# Designing a minibinder for hydroxymethylglutaryl-CoA reductase

A phenylalanine on a short helix near the start of the target chain is the landmark of this site, with lysines beside it and loops nearby. The target is hydroxymethylglutaryl-CoA reductase from an Anaerolineae bacterium, and the sequence may be just one domain of it. All structures and binding outcomes here are computed predictions, not assay measurements.

Target sequence: MSAVPSFLLKKLYLKGSLRNTERGFEFRIKNTLAPGTIVGLASLRVDGREVPLEVVTVAWEGGEARAAEVSPESPLSFGLNVEATLRVEGEQLPAGAHQISLTVVTKEVGKLTIPIADSV

Starting binder, 91 residues: HHESSEEIELMLEKFAKKMKKAMKKGDKKKEQKTIKEFLKELEKMGFSPRFVRFIYYIFQAYLTEFEEEGPDEKAFKEFMEFLKEFLRERQ

Predicted complex (target, then binder):
Amino acid sequence: MSAVPSFLLKKLYLKGSLRNTERGFEFRIKNTLAPGTIVGLASLRVDGREVPLEVVTVAWEGGEARAAEVSPESPLSFGLNVEATLRVEGEQLPAGAHQISLTVVTKEVGKLTIPIADSV
Amino acid sequence: HHESSEEIELMLEKFAKKMKKAMKKGDKKKEQKTIKEFLKELEKMGFSPRFVRFIYYIFQAYLTEFEEEGPDEKAFKEFMEFLKEFLRERQ
């Protein structure tokens, strides 16, 4: 199945936002495509390795939620121009380039995979 | 559903020609008119209003990318192919 073209999905990632933190790393996304309702996070992959969603938190201006708790019963509203930070607890990223894939499940169109390429 | 697939492909071919022409001229009014006509065709085919609205926003995002990066025939073909597959899956 062909997904939304990657040149559009890459616009969701805020370039330059990938950074290490005291407890791991984080990156930010901003919804510049279409209003959406996130009913789940399906996966987060970093350099081909899956990150357990239990160590991922989604934070926005009005609050935060654990990625593993996002569900059709507890969805996230992701309207236009909403920014969100994905914080990952665990090992920091080694210096250099990284490839990250964030797959979400939306009510409107199902699964979407955001391709992220950046450096720390 | 060969006939349904051919109907979508023909509709997209007509849309692509009009849209490409309007974009080359920088005719923003014609770009939006072409999009509106396409969305009305989707409604006539029975696509839900929520789906049609999503497509509207995807078109606006594509136009913004075109303005920022300039003309890219490969990206336009990829976008049109995405629309074809996406619409076939949701018909």
């Amino acid at each position: 199945m062909s997904a939304v073209p990657s040149f559009l999905l890459k616009k969701l990632y805020l370039k330059g936002s990938l950074r290490n933190t005291e407890r791991g790393f984080e990156f930010r996304i901003k919804n510049t495509l279409a209003p959406g309702t996130i009913v789940g996070l399906a996966s987060l992959r970093v350099d081909g390795r899956e990150v357990p969603l239990e160590v991922v938190t989604v934070a926005w201006e009005g609050g935060e939620a654990r990625a593993a708790e996002v569900s059709p019963e507890s969805p996230l509203s992701f309207g236009l121009n909403v920014e969100a930070t994905l914080r990952v607890e665990g090992e920091q990223l080694p210096a250099g380039a990284h490839q990250i894939s964030l797959t979400v499940v939306t009510k409107e169109v199902g699964k979407l995979t955001i391709p992220i390429a950046d450096s720390v | 559903h060969h006939e349904s697939s051919e109907e979508i492909e023909l509709m997209l071919e007509k849309f692509a020609k009009k849209m490409k022409k309007a974009m080359k001229k920088g005719d923003k009014k014609k770009e939006q008119k072409t999009i509106k006509e396409f969305l009305k065709e989707l409604e006539k085919m029975g696509f839900s209003p929520r789906f049609v609205r999503f497509i509207y926003y995807i078109f606006q995002a594509y136009l913004t990318e075109f303005e920022e990066e300039g003309p890219d025939e490969k990206a336009f073909k990829e976008f049109m192919e995405f629309l074809k597959e996406f619409l076939r899956e949701r018909q």

The binder meets the target with helices 3 and 4. Each mutant is made from the current lead, the best design so far, and compared with it. Mutations always refer to the binder.

## The contact face of helices 3 and 4

The binder's E65 rests against the target's F7 and forms a salt bridge with target K11. Its E78 grazes target P5 and F7, and its R90 grazes target V109. How does E65->R with E78->N and R90->Y look for binding?

Result: Very poor; predicted binding deteriorates sharply, and the starting design remains the current lead. The mutant has no reliable placement on the target. Arginine may repel K11 where glutamate attracts it, but the three mutations cannot be judged separately.

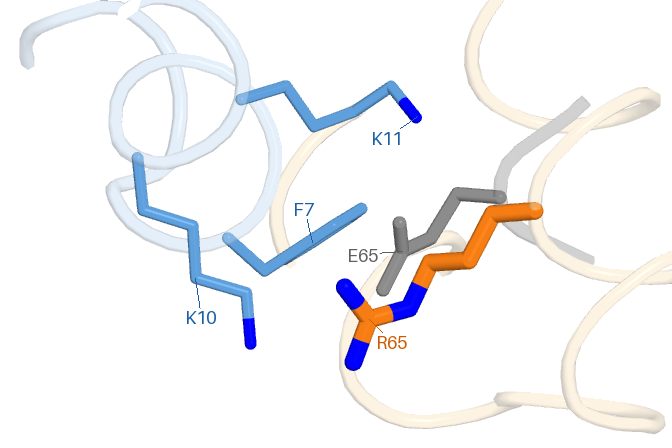
E65->R laid onto the earlier pose near target F7, K10 and K11, with the old side chain gray, the new one orange and target residues blue, as in all close-ups. Throughout, dashed lines are the polar contacts of just the one model drawn; the text follows the consensus of the predictions, so the two can differ.

The binder's Y57 lies against target A34, P35 and L80, and its F86 against target V109. Does a mutant with Y57->H and F86->Y gain or lose affinity?

Result: It gains predicted affinity, and both mutations are carried forward. H57 keeps the same partners. Y86 keeps V109, reaches target S2 and hydrogen-bonds to the backbone of target E108. Binder F54, I58 and F82 also add contacts. The tyrosine hydroxyl plausibly anchors a ring that already fits, though either mutation could be responsible.

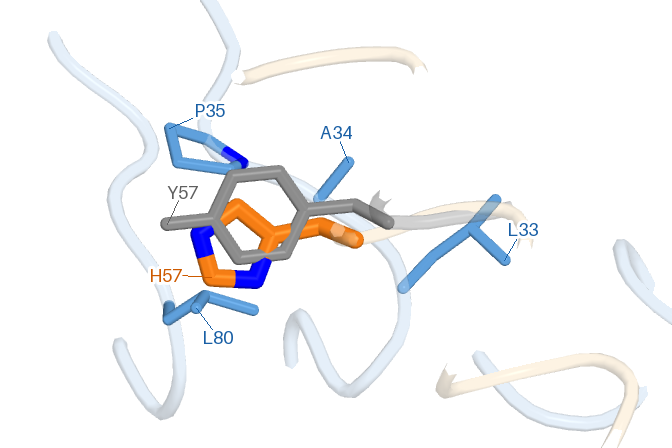
Y57->H beside target L33, A34, P35 and L80.

The binder's E31, on helix 2, has no steady contact with the target. Does E31->Q weaken or strengthen the association?

Result: It strengthens the predicted association, and Q31 joins the current lead. The glutamine makes no steady contact either, so the interface does not explain the gain.

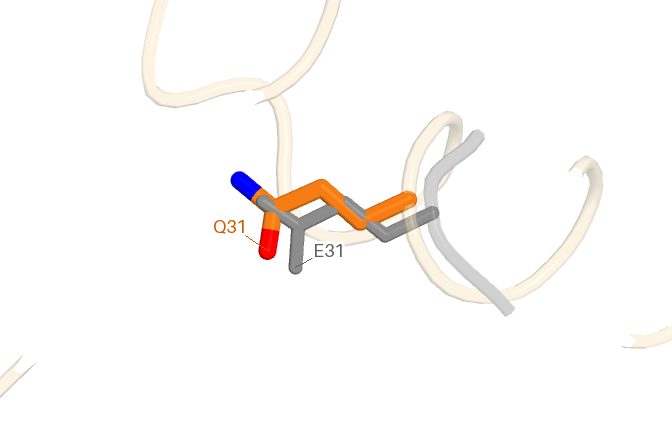
E31->Q, with no target residue near enough to draw.

The binder's F54 touches target A34, E108 and V109, and its I58 touches target L33 and A34. Its E89 lies along target M1 and S2, hydrogen-bonding to their backbone. Is the version with F54->K, I58->L and E89->W a better binder than the current lead?

Result: No, it is predicted to be far poorer and is dropped. The binder sits differently: K54 hydrogen-bonds to the backbone of target T32, L58 meets target L8, and W89 moves to target A34 and P35. Losing an aromatic ring and the hydrogen bonds at the chain's start together may undo the original fit.

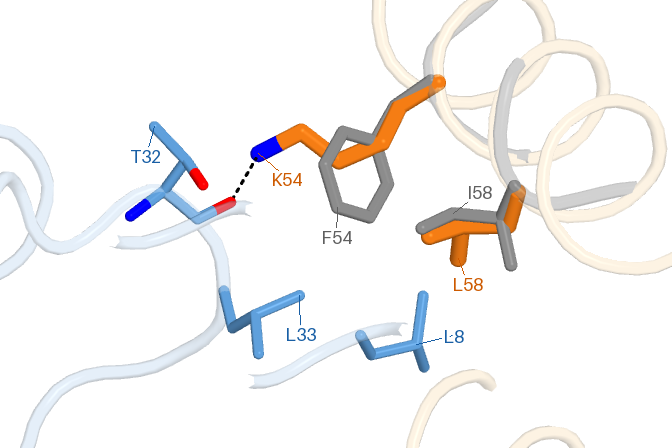
F54->K and I58->L near target L8, T32 and L33, with the old binder laid onto the new pose.

In the current lead, binder E78 leans on target P5. How does E78->Y look for binding?

Result: Poor; predicted binding deteriorates, so E78 stays. The tyrosine finds no steady partner. Binder R50, F51 and F54 gain contacts, but binder F79 leaves target L8, and binder Y86 and R90 lose their hydrogen bonds to the target's E108 backbone. This suggests that helix 4 shifts unfavorably.

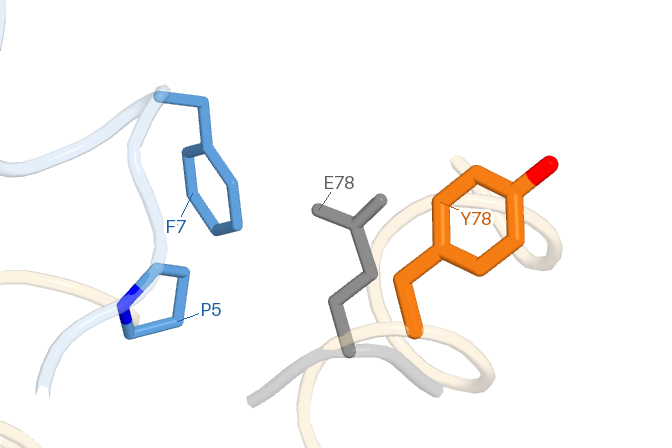
E78->Y near target P5 and F7.

## Around the target's F7 and K11

Binder E65 touches target F7 and pairs its charge with target K11. Does the E65->F mutant gain or lose affinity?

Result: It gains a great deal of predicted affinity and becomes the current lead. F65 lies against F7, while binder E69 takes up a salt bridge with K11. A nonpolar ring probably covers F7 better than a carboxylate does, and neighboring glutamates still satisfy the lysine.

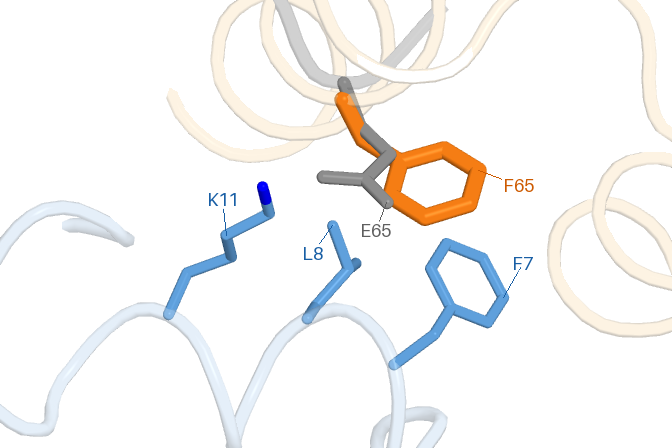
E65->F beside target F7, L8 and K11.

Binder F65 now contacts target F7, binder E68 forms a salt bridge with target K11, and binder F82 spans target S2, A3, V4 and P5. Do F65->Q, E68->L and F82->A together weaken or strengthen the association?

Result: They weaken it in the prediction, and none is kept. Q65 touches F7 and K11, L68 has no steady partner, and A82 only brushes the stretch that F82 covers. Binder R50 approaches the like-charged target K107, binder F79 loses target L8, and the hydrogen bonds to the target's E108 backbone disappear. Removing two rings and a salt bridge probably loosens the fit, though each mutation's share is unknown.

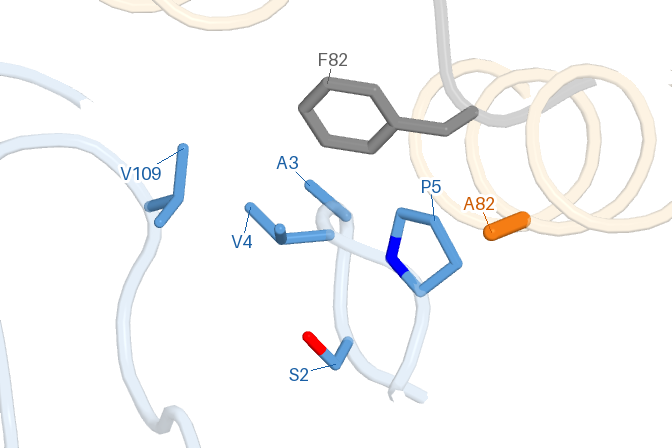
F82->A near target S2, A3, V4, P5 and V109.

Binder A61 sits against target L33, while binder F65 and A75 both touch target F7. Is the version with A61->P, F65->Y and A75->G a better binder than the current lead?

Result: No, it is predicted to be much poorer and is discarded. No trustworthy pose emerges. Proline interrupts a helix's backbone hydrogen bonds and glycine makes a helix more flexible, so both contact helices may suffer. The tyrosine's own effect cannot be read from this mutant.

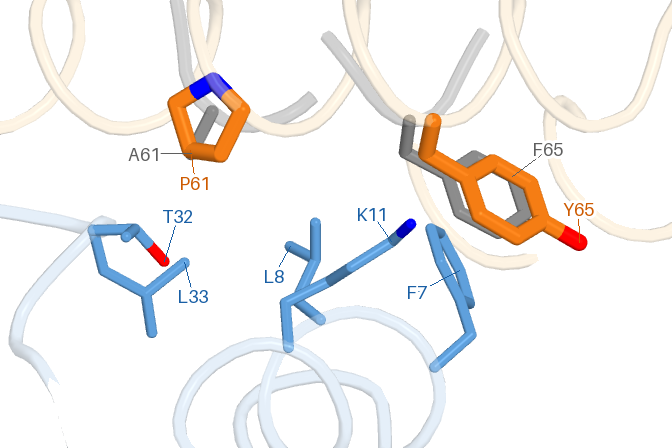
A61->P and F65->Y near target F7, L8, K11, T32 and L33.

Binder A75 offers only a methyl group to target F7. How does A75->E look for binding?

Result: Unremarkable, with predicted binding about unchanged, so the mutation is not kept. E75 still touches F7, and binder F65 extends its contacts to target L8 and K11. The position seems to have room for a longer, polar side chain.

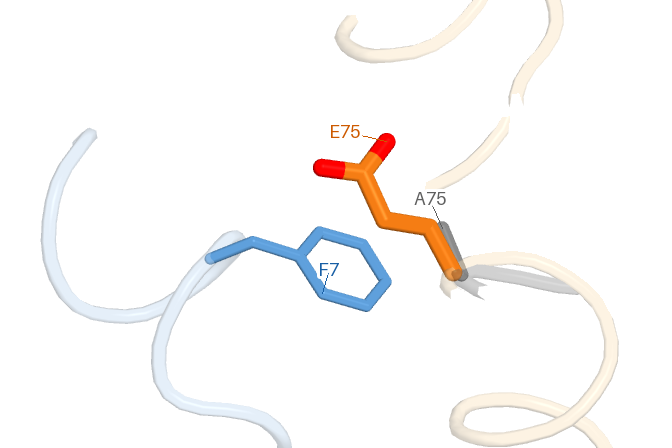
A75->E beside target F7.

Binder T34, on helix 2, and F66, on helix 3, have no steady target contact, while binder A75 touches target F7. Does a mutant with T34->A, F66->V and A75->Q gain or lose affinity?

Result: It gains predicted affinity, and all three mutations enter the current lead. Binder A34 and V66 make no steady contact, Q75 stays against F7, and binder F65 reaches target L8 and K11. Those extra contacts also appear with A75->E, which brings no gain, so they do not by themselves explain this one.

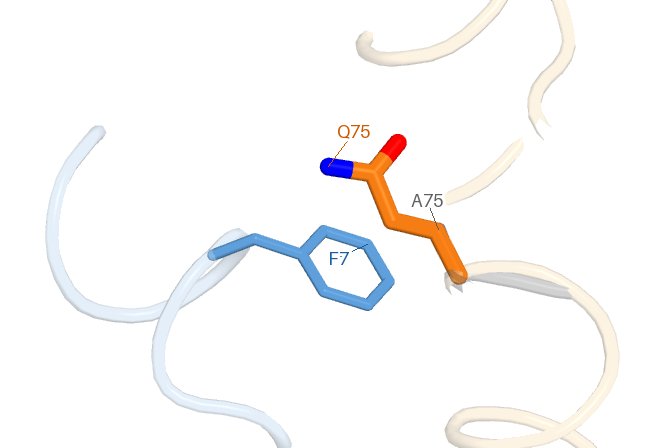
A75->Q beside target F7.

Binder K25, on helix 1, has no lasting contact with the target. Does K25->A weaken or strengthen the association?

Result: It does neither in the prediction, and K25 stays. The alanine also has no steady partner, so this charge appears to matter little to the interface.

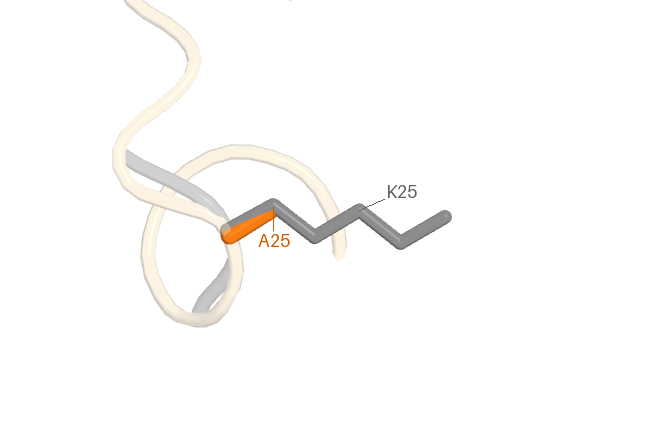
K25->A, with no target residue close enough to show.

Binder F54 contacts target A34, E108 and V109. Binder F65 covers target F7, L8 and K11, and binder Q75 also touches F7. Is the version with F54->K, F65->V and Q75->L a better binder than the current lead?

Result: No, it is predicted to be far poorer and is set aside. The binder has no dependable position on the target. Two separate patches lose their aromatic cover at once, which is a likely cause. Both mutants containing K54 fare very badly, but neither isolates it.

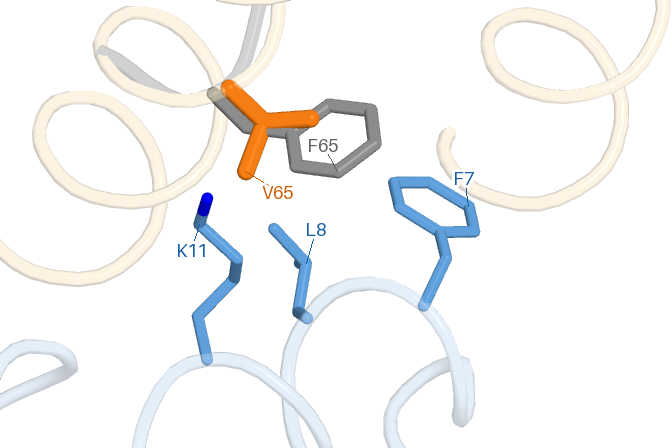
F65->V laid onto the earlier pose, near target F7, L8 and K11.

## Along helix 3 and toward the binder's ends

Binder E67 lies on helix 3 without a steady target partner. How does E67->N look for binding?

Result: Unremarkable; predicted binding is about the same, and E67 is retained. N67 has no partner either, which suggests that this position contributes little directly.

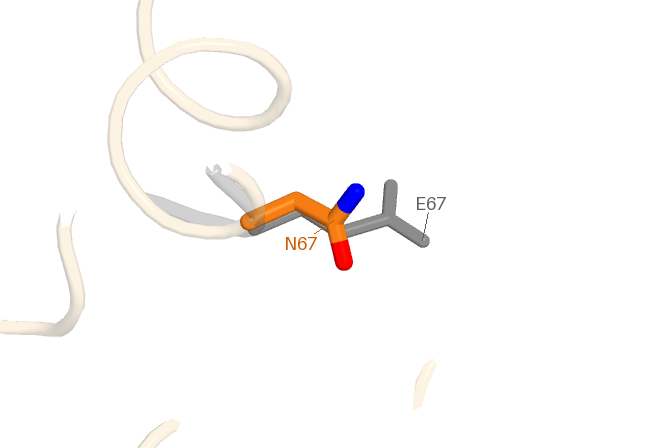
E67->N, with no target residue within drawing range.

Binder A61 rests against target L33. Does the A61->Y mutant gain or lose affinity?

Result: It loses a great deal of predicted affinity, so A61 stays. Y61 touches target L8, L12, T32 and L33 and hydrogen-bonds to the L8 backbone. However, binder Y62 loses target F7, and binder E89 no longer lies against target S2. The bulky ring probably wedges the surfaces apart, so its own contacts come at its neighbors' expense.

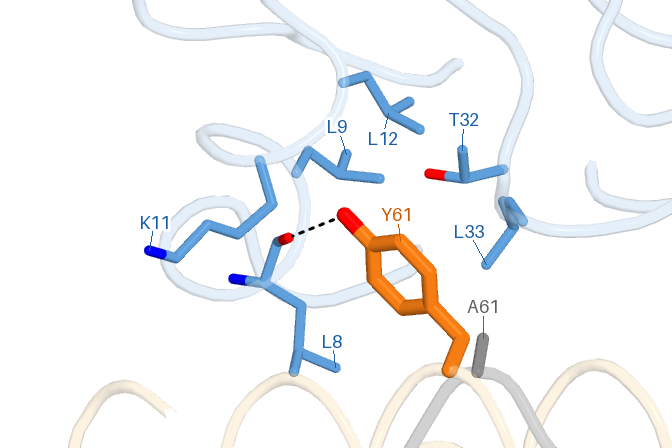
A61->Y among target L8, L9, K11, L12, T32 and L33.

Binder R90, at the end of helix 4, hydrogen-bonds to the backbone of target E108. Does R90->N weaken or strengthen the association?

Result: It does neither to any clear degree in the prediction, and R90 is kept. The shorter asparagine makes no steady contact, so the hydrogen bond seems dispensable.

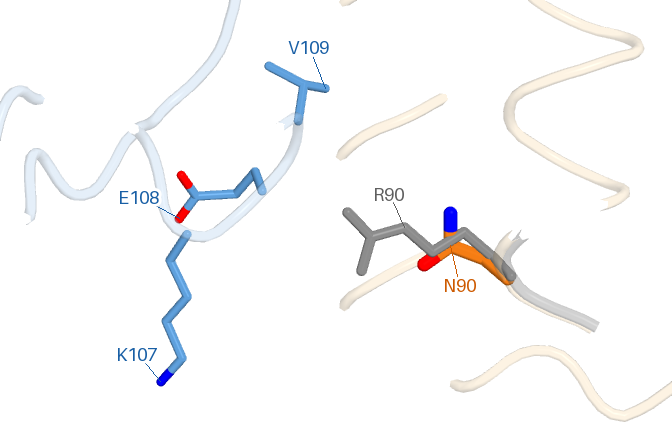
R90->N near target K107, E108 and V109.

Binder T64, on helix 3, makes no steady contact with the target. Is the T64->R version a better binder than the current lead?

Result: No, they are predicted to be on par, and T64 stays. R64 reaches the backbone of target T32 with a hydrogen bond. The cost of holding a flexible side chain in place and taking it from water may cancel the benefit.

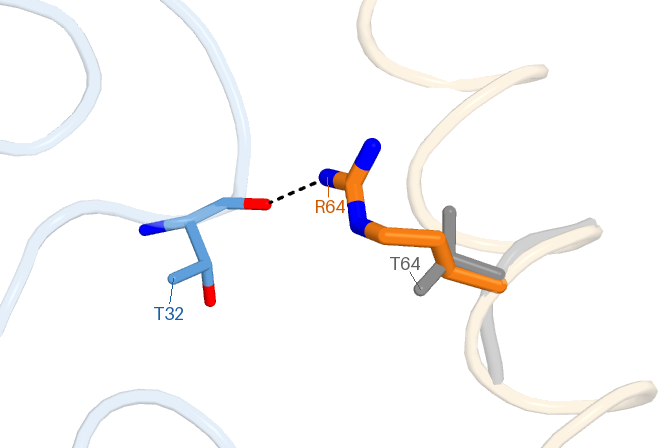
T64->R beside target T32.

Binder H2, at the start of helix 1, has no steady target partner. How does H2->L look for binding?

Result: Unremarkable, with predicted binding essentially unchanged, so H2 remains. The leucine likewise makes no steady contact, which probably explains the lack of effect.

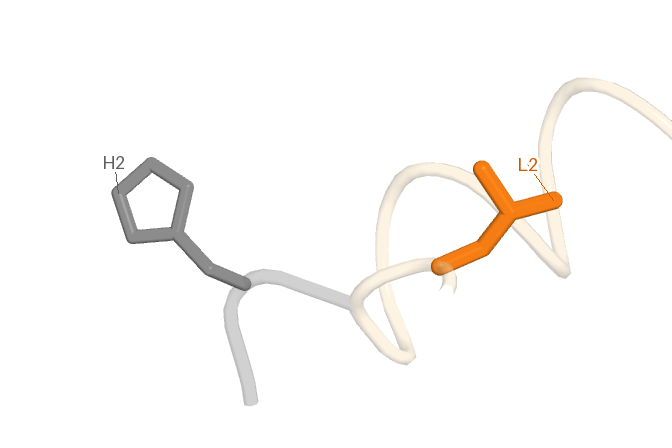
H2->L with the old binder laid onto the new pose and no target residue near enough to draw.

Binder R90 still hydrogen-bonds to the target's E108 backbone. Does the R90->K mutant gain or lose affinity?

Result: Neither; predicted affinity is about unchanged, and the current lead stands. K90 only skims target K107 and E108. As with asparagine, losing the hydrogen bond appears to cost little.

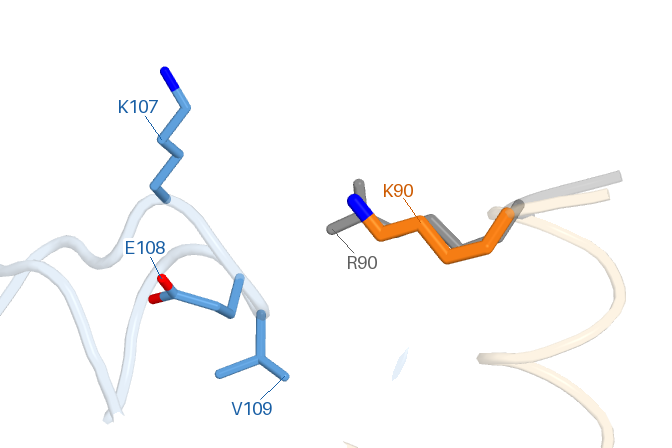
R90->K near target K107, E108 and V109.

## The whole interface

The best design carries E31->Q, T34->A, Y57->H, E65->F, F66->V, A75->Q and F86->Y. It is predicted to bind far better than the starting design, and its interface is modelled with confidence.

Final binder: HHESSEEIELMLEKFAKKMKKAMKKGDKKKQQKAIKEFLKELEKMGFSPRFVRFIYHIFQAYLTFVEEEGPDEKQFKEFMEFLKEYLRERQ

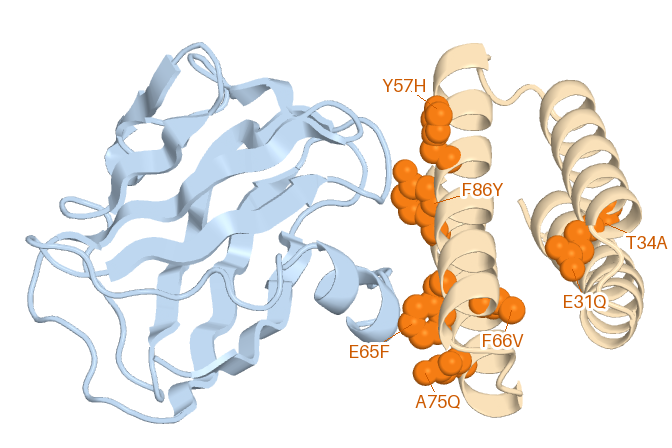
The final complex, with the target pale blue, the binder pale orange and side chains that differ from the start as orange spheres.

The predictions favor nonpolar cover for the target's F7 and L8. Phenylalanine at binder position 65 has the clearest support, with Y62 and F79 nearby and binder E68 and E69 pairing with target K11. Position 75 accepts alanine, glutamate or glutamine. Position 61, against target L33, appears to need a small residue such as alanine, and position 78 does better with glutamate than tyrosine.

Over the target's loops, the favored design uses F54, H57 and I58 around target A34, and F82 along target S2 to P5. Binder Y86 contacts target V109 and hydrogen-bonds to the E108 backbone, while binder E89 hydrogen-bonds to target M1 and S2. These choices are less certain, because none is varied alone. Binder positions 2, 25, 64, 67 and 90 tolerate the substitutions tried, and Q31 is favored for reasons the contacts do not reveal.

Above all, the predictions argue against bulk at position 61. They also disfavor combinations that remove interface rings, put proline or glycine in the contact helices, or place a positive charge beside target K11. An added contact is no guarantee of better predicted binding, especially when it displaces others.